Researcher: The target is a nitrate reductase from Alsobacter, possibly just one domain of it: MLDRFRAPRPDPEDVARVKAWAAGALGLGEDDQITVNEIACTDPACPGLETVILVMRAGEKTRAVKIAGSLVALTRPLVEKAVQEQCS

The starting binder is a nanobody, numbered sequentially along its chain: DVQLVESGGGLVNPGGSLRLSCAASGRTISNYFMGWFRQAPGKEREFVVAILPDGFTFDAVSLEGRFTISRDNAKNTVYLQINSLRPEDTAVYYCASVPLSRLNGIIDDDSFQYWGQGTLVTVSS

Predicted complex (target, then binder):
Amino acid sequence: MLDRFRAPRPDPEDVARVKAWAAGALGLGEDDQITVNEIACTDPACPGLETVILVMRAGEKTRAVKIAGSLVALTRPLVEKAVQEQCS
Amino acid sequence: DVQLVESGGGLVNPGGSLRLSCAASGRTISNYFMGWFRQAPGKEREFVVAILPDGFTFDAVSLEGRFTISRDNAKNTVYLQINSLRPEDTAVYYCASVPLSRLNGIIDDDSFQYWGQGTLVTVSS
Repeated sequence: MLDRFRAPRPDPEDVARVKAWAAGALGLGEDDQITVNEIACTDPACPGLETVILVMRAGEKTRAVKIAGSLVALTRPLVEKAVQEQCS
Repeated sequence: DVQLVESGGGLVNPGGSLRLSCAASGRTISNYFMGWFRQAPGKEREFVVAILPDGFTFDAVSLEGRFTISRDNAKNTVYLQINSLRPEDTAVYYCASVPLSRLNGIIDDDSFQYWGQGTLVTVSS
């Protein structure tokens, strides 16, 4: 059976989990926002998916944090390390 | 690769509203990070509002929620709705875009790859 099924959109629970890990690691409050997007890597050295996290602290410019891999492949330590290193 | 053309600027009265359009060509913008900037005479260009491919939007906190971005993928166009116009909103408004894959670090006007020529909004004093 040929599956013409496109790659599914990210599960909202996976998005929420990654948001919670990142927000917790950065100590974000009620006035801060965070988004999580899964995108195709365009770099030839990264032929797959990557996760882009936008961190919007009140009164600060938005930061983009990039993590190699799809949302389902991310772990709590990986997410926490990435946001702490890229948002310091 | 992407050409952006703003329209809808003009002279408006204080307290009024205006909708700007940014028509994109060359590529479909549904997977792009799209934003609006503005530059008042003698001032640095400043961020106004942006929209992500998933539809999430965010704005500059100082603008008090008066600026709303939206996207119509069928028309390959983004819009800027400006409400409760004030004289300090007088500026040239620019549409800008970048593929989400190219974002890195602090996002500012240097983060955006494609820019329109701008459209002038003048709010009478």

Where does it sit?

Modeller: On the target's strands and an adjoining loop. Binder CDR2 covers the target's Thr35, Leu54 and Met56, while CDR3 reaches Ile39 and runs along the stretch from Lys61 to Lys66. All structures and binding changes here are computed, not measured in the lab.

Researcher: Take Gly105 to Thr in CDR3. The glycine's backbone hydrogen-bonds to that of target Ala64. Does predicted binding match, exceed or fall short of the parent sequence, the best design so far?

Modeller: It falls short, and no reliable pose emerges. A branched side chain may be hard to accommodate in this arrangement of the loop.

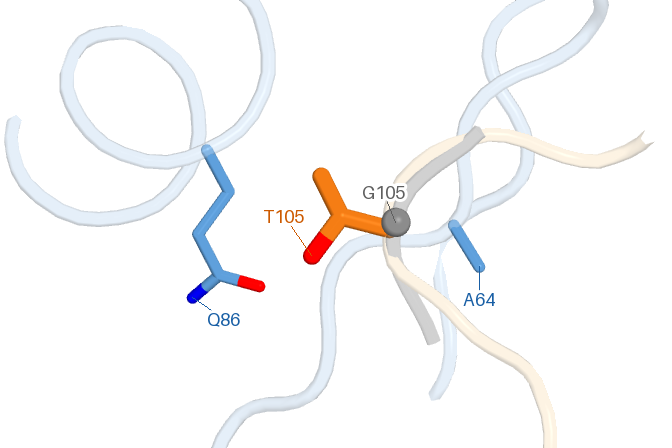
Gly105 to Thr near target Ala64 and Gln86, with the old residue gray, the new one orange and target residues blue. In every panel, a dashed line is a polar contact in that particular model; the text counts only contacts that most of the models share.

Researcher: Now Phe58 to Gln with Leu103 to Gln. Phe58 rests on target Met56 and Thr62; Leu103 grazes Leu54, Ala64 and Lys66. Is this mutant predicted to bind worse?

Modeller: Yes, worse, with no dependable placement. Both mutations make hydrophobic side chains polar, and losing the better-packed phenylalanine may matter more.

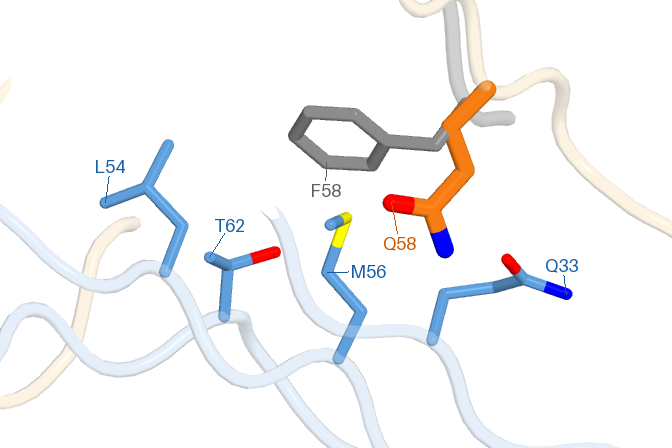
Phe58 to Gln near target Gln33, Leu54, Met56 and Thr62.

Researcher: Phe56 lies against target Gln33, Thr35 and Met56. What does Phe56 to Met do to predicted affinity?

Modeller: It lowers it, and the pose becomes uncertain. Methionine is still hydrophobic, so the flat, rigid ring probably counts.

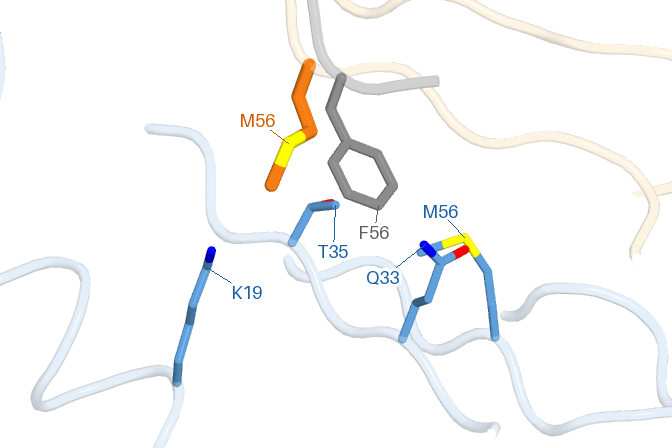
Phe56 to Met near target Gln33, Thr35 and Met56.

Researcher: Ile106 sits against target Lys61 and Arg63. With Ile106 to Thr, is affinity expected to rise or fall?

Modeller: It is expected to fall, with no clear docking. Lysine and arginine have long hydrocarbon stems, which a smaller, polar residue probably covers poorly.

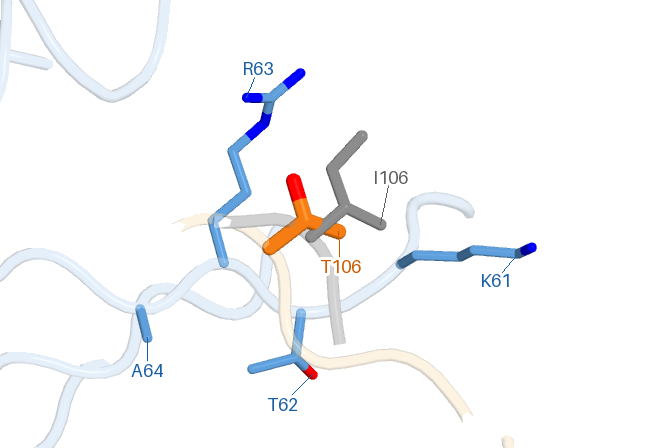
Ile106 to Thr, overlaid on the parent's pose, near target Lys61, Thr62 and Arg63.

Researcher: Ser101 has a backbone hydrogen bond with target Lys66. Ile107 pairs its backbone with Thr62 and contacts Thr62 and Ala64. Is the target predicted to be held less tightly after Ser101 to Gly and Ile107 to Glu?

Modeller: Yes, less tightly, and the complex is poorly defined. Glycine may loosen the loop, or glutamate may put a charge where nonpolar packing is needed.

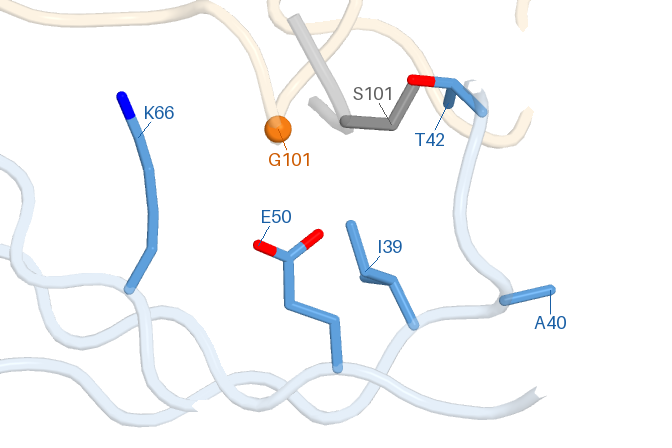
Ser101 to Gly near target Ile39, Glu50 and Lys66.

Researcher: Next is Leu100 to Trp with Gly105 to Thr. Leu100 touches target Asn37 and Ile39, and Gly105 has its backbone bond to Ala64. How does predicted binding compare with the parent's?

Modeller: It far exceeds it, making this the parent sequence. The pose shifts. Trp100 nestles against target Ile39, Cys41, Val52 and Lys66, hydrogen-bonds to Glu50, and bonds through backbone with Lys66. Thr105 keeps the Ala64 bond, packs against Arg63 and Gln86, and hydrogen-bonds to Gln86.

Binder Asn31 now reaches the target's Cys41, Thr42 and Asp43. Binder Leu52 leaves target Leu54, binder Phe56 leaves target Met56, and Ser101 gives up its Lys66 bond. Since Thr105 alone scores worse, the tryptophan, a large ring with a hydrogen-bond donor, plausibly anchors a pose in which threonine fits. Trp100 is untested alone.

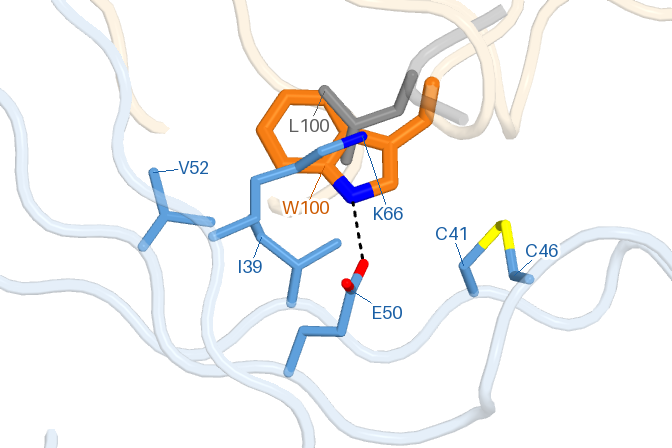
Leu100 to Trp, with the earlier binder overlaid on the mutant's pose, near target Ile39, Cys41, Glu50, Val52 and Lys66.

Researcher: Consider Ser30 to Asp with Ser101 to Asn. Ser30 has no lasting target contact, and Ser101 now touches target Ala45 and Cys46. Is predicted binding worse?

Modeller: No, about equal, so the parent stays. Asp30 makes no steady contact either, Asn101 touches only Ala45, and binder Asn31 adds a bond to the target's Thr42 backbone. Both mutated positions seem peripheral.

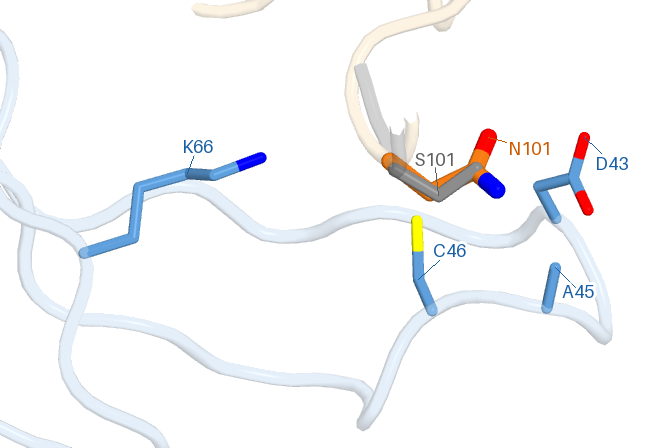
Ser101 to Asn near target Asp43, Ala45 and Cys46.

Researcher: What do Ser30 to Asp and Leu52 to Phe do to modelled affinity? Ser30 is free of the target, while Leu52 leans on target Ile39.

Modeller: They lower it, although Phe52 reaches target Val52 and Leu54 as well as Ile39. Asp30 stays unengaged and is tolerated in the previous mutant, so the ring's bulk is the likelier cause. The contacts themselves don't explain the drop.

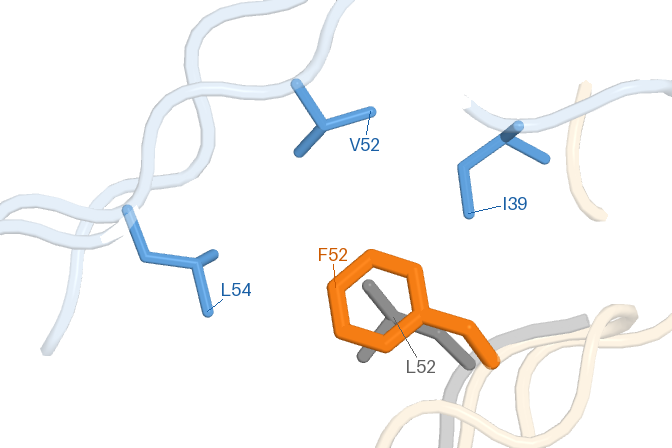
Leu52 to Phe near target Ile39, Val52 and Leu54.

Researcher: Take Ser30 to Gly, at that same unengaged position, with Ile106 to Leu, against target Lys61 and Arg63. Is affinity predicted to be gained or lost?

Modeller: Neither; predicted affinity is conserved and the parent stands. Gly30 has no steady partner, and Leu106 keeps both contacts. Set beside the threonine result, this suggests that hydrophobic bulk matters more at 106 than exact branching.

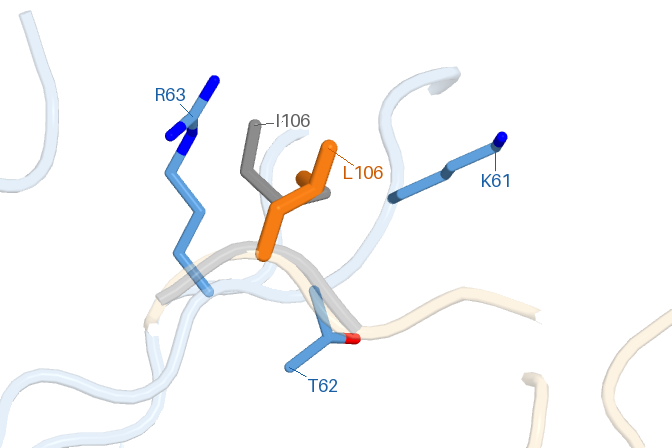
Ile106 to Leu near target Lys61, Thr62 and Arg63.

Researcher: Phe33 in CDR1 has no consistent target contact, and Asn104 only brushes target Ala64. Is predicted binding looser after Phe33 to Leu and Asn104 to Ser?

Modeller: No, tighter, and both mutations join the parent sequence. Neither residue gains a contact. Elsewhere, binder Leu52 picks up target Asn37 and Ser101 loses target Cys46. Smaller side chains may let the loops settle, but the contacts give no clear explanation and neither mutation can be credited separately.

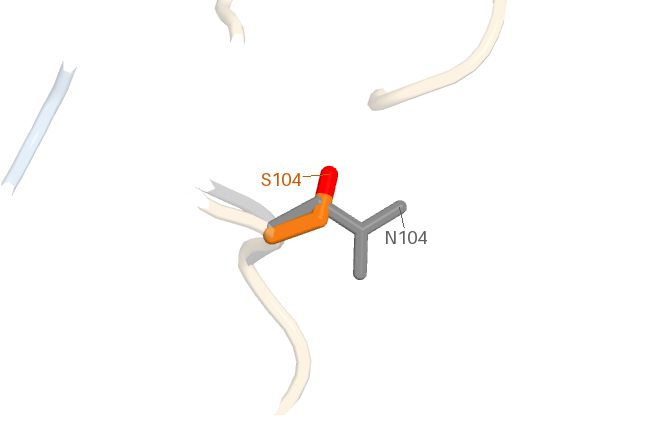
Asn104 to Ser, with no target residue close enough to be drawn.

Researcher: Leu52 now contacts target Asn37 and Ile39. Does Leu52 to Gln retain, exceed or fall short of the parent's predicted binding?

Modeller: It falls far short, with no trustworthy pose. An amide probably suits the nonpolar Ile39 poorly. Together with the phenylalanine mutant, this points to a medium-sized hydrophobic residue here.

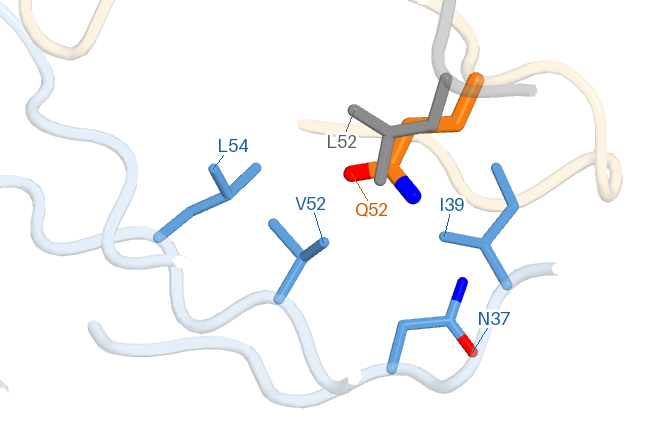
Leu52 to Gln near target Asn37, Ile39, Val52 and Leu54.

Researcher: Now Phe56 to Leu with Ile107 to Phe. Phe56 covers target Thr35, Asn37 and Leu54, and Ile107 packs against Thr62 while pairing with its backbone. Is the mutant expected to bind worse?

Modeller: Yes, far worse in the prediction, and it finds no convincing position. Losing the ring at 56 echoes the methionine result, though a ring at 107 could also crowd the backbone pairing.

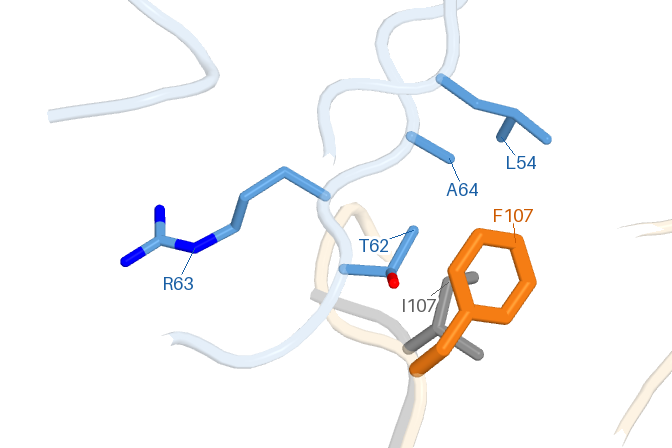
Ile107 to Phe near target Leu54, Thr62 and Ala64.

Researcher: Asp54 touches target Ile39. Thr105 contacts Arg63 and Gln86, with hydrogen bonds to Gln86 and the Ala64 backbone. What do Asp54 to Glu and Thr105 to Lys do to predicted affinity?

Modeller: They reduce it. Glu54 still touches Ile39, and binder Leu103 gains packing against target Lys66. Lys105 keeps the backbone bond and touches Gln86, but loses the Gln86 hydrogen bond and the Arg63 contact. A positive charge beside arginine may be unwelcome, though Glu54 could contribute too.

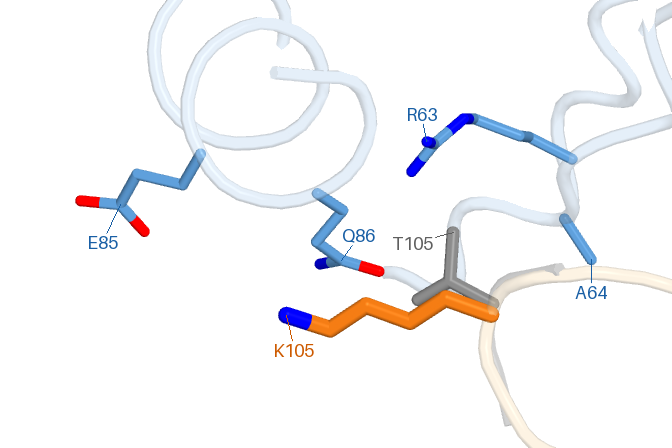
Thr105 to Lys near target Arg63, Ala64 and Gln86.

Researcher: Asn31 lies against target Cys41 and Asp43 and hydrogen-bonds to Thr42's side chain and backbone. Does Asn31 to Asp gain or lose predicted affinity?

Modeller: Neither, and the parent is kept. Asp31 retains the Cys41 contact and both Thr42 bonds, and trades packing against Asp43 for a bond to its backbone. Either short side chain can apparently accept hydrogen bonds from this loop.

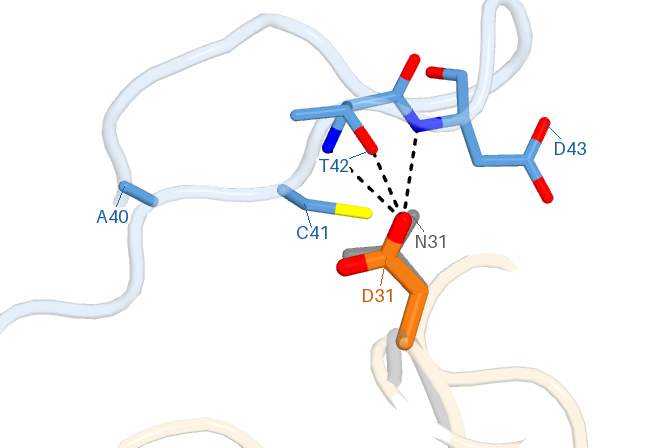
Asn31 to Asp near target Cys41, Thr42 and Asp43.

Researcher: Phe58 now rests on target Leu54 and Thr62, and Leu103 skims Ala64 and Lys66. Is the target expected to be bound less tightly after Phe58 to Tyr and Leu103 to Arg?

Modeller: Yes, much less tightly in the model, with no settled pose. The tyrosine hydroxyl may lack room or a partner, or the arginine may be repelled by Lys66.

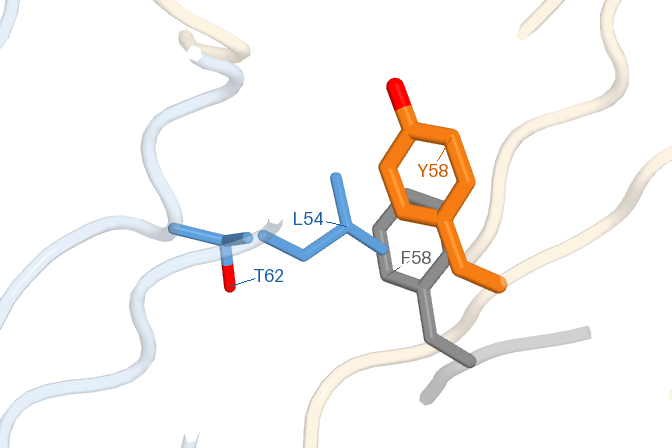
Phe58 to Tyr near target Leu54 and Thr62.

Researcher: Take Pro53 to Asn with Phe58 to Asn. Pro53 presses on target Ile39, and Phe58 on Leu54 and Thr62. Where does predicted binding stand against the parent's?

Modeller: Far below it, and the docking is unreliable. Two nonpolar contacts become polar, and CDR2 loses proline's rigidity. Every mutant replacing Phe58 fares worse, though each carries a second mutation.

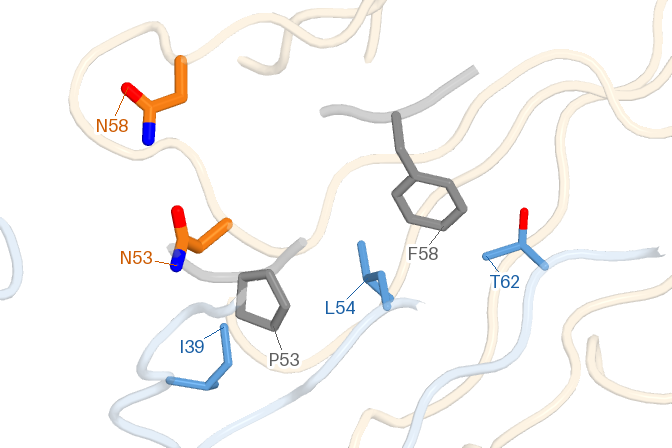
Pro53 to Asn and Phe58 to Asn, overlaid on the parent's pose, near target Ile39, Leu54 and Thr62.

Researcher: And Pro53 to His with Ser104 to Leu? The proline meets target Ile39, and the serine hardly reaches Ala64. Is predicted binding worse?

Modeller: Yes, far worse. His53 keeps Ile39 and even bonds to the target's Ala40 backbone, while Leu104 remains marginal and binder Leu52 loses target Asn37. Proline may be holding CDR2 in shape, or position 104 may need to stay small.

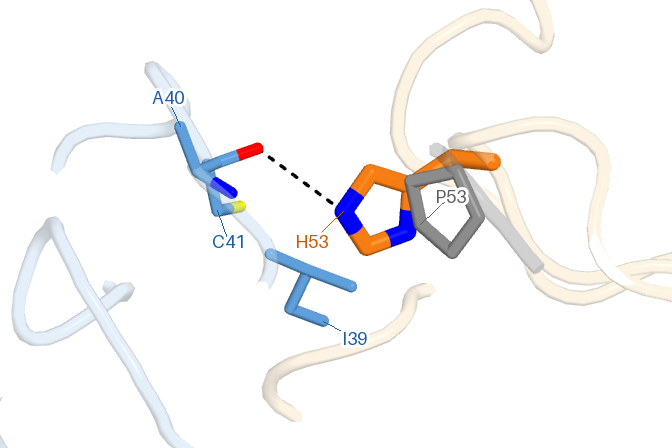
Pro53 to His near target Ile39, Ala40 and Cys41.

Researcher: Asp54's only contact is target Ile39. What does Asp54 to Asn do to predicted affinity?

Modeller: It raises it, and the mutation is kept. Asn54 retains Ile39 and adds hydrogen bonds to target Asn37 and the Glu38 backbone. The likely reason is that an amide can donate hydrogen bonds, which the carboxylates of aspartate and glutamate cannot, and brings no negative charge near Glu38.

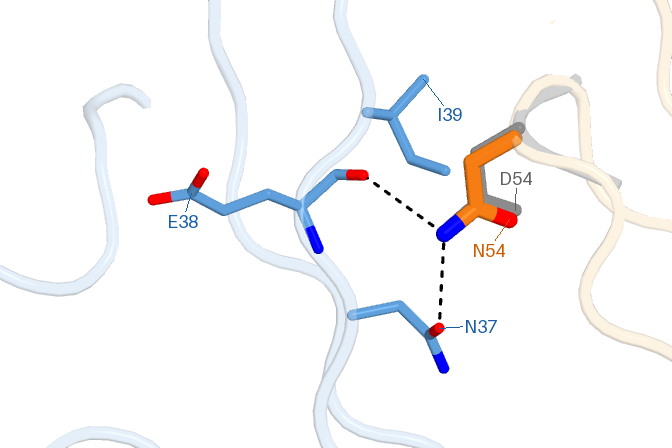
Asp54 to Asn near target Asn37, Glu38 and Ile39.

Researcher: Which design comes out best overall?

Modeller: That one, with a confidently modelled interface and far better predicted binding than the start. It carries Phe33 to Leu, Asp54 to Asn, Leu100 to Trp, Asn104 to Ser and Gly105 to Thr: DVQLVESGGGLVNPGGSLRLSCAASGRTISNYLMGWFRQAPGKEREFVVAILPNGFTFDAVSLEGRFTISRDNAKNTVYLQINSLRPEDTAVYYCASVPWSRLSTIIDDDSFQYWGQGTLVTVSS

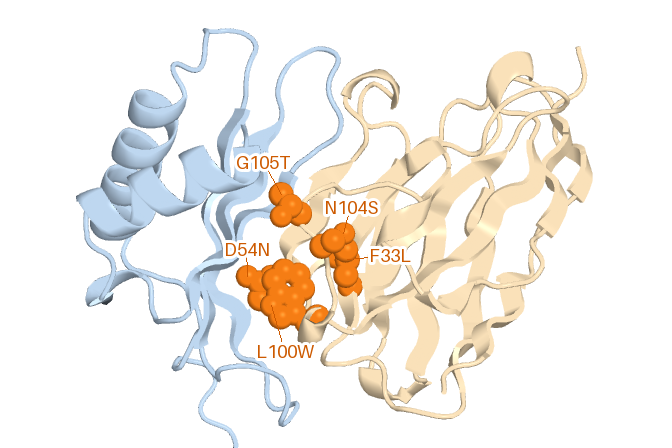
The final complex, with the target pale blue, the binder pale orange and the side chains that differ from the start as orange spheres.

Researcher: What does this target want from a binder?

Modeller: The predictions favor tryptophan at binder position 100, against target Ile39 and Val52 and bonded to Glu50, together with threonine at 105 reaching target Gln86. Binder 105 and 107 pair with the target backbone at Ala64 and Thr62. Position 106 suits isoleucine or leucine over the target's Lys61 and Arg63, and binder Asp108 forms a salt bridge with Lys61.

In CDR2, they favor leucine at 52, proline at 53 and asparagine at 54 around target Ile39, with phenylalanines at 56 and 58 over target Leu54. Binder 31 takes asparagine or aspartate for the target's Thr42 loop, while 30 and 101 look tolerant. Leu33 and Ser104 are favored as a pair.

The predictions disfavor polar residues at binder 52 and 106 and loss of the ring at 56. On evidence from paired mutations only, they also argue against replacing Pro53, Phe58 or Ile107, adding bulk at 52 or 104, or putting a positive charge at 103 or 105.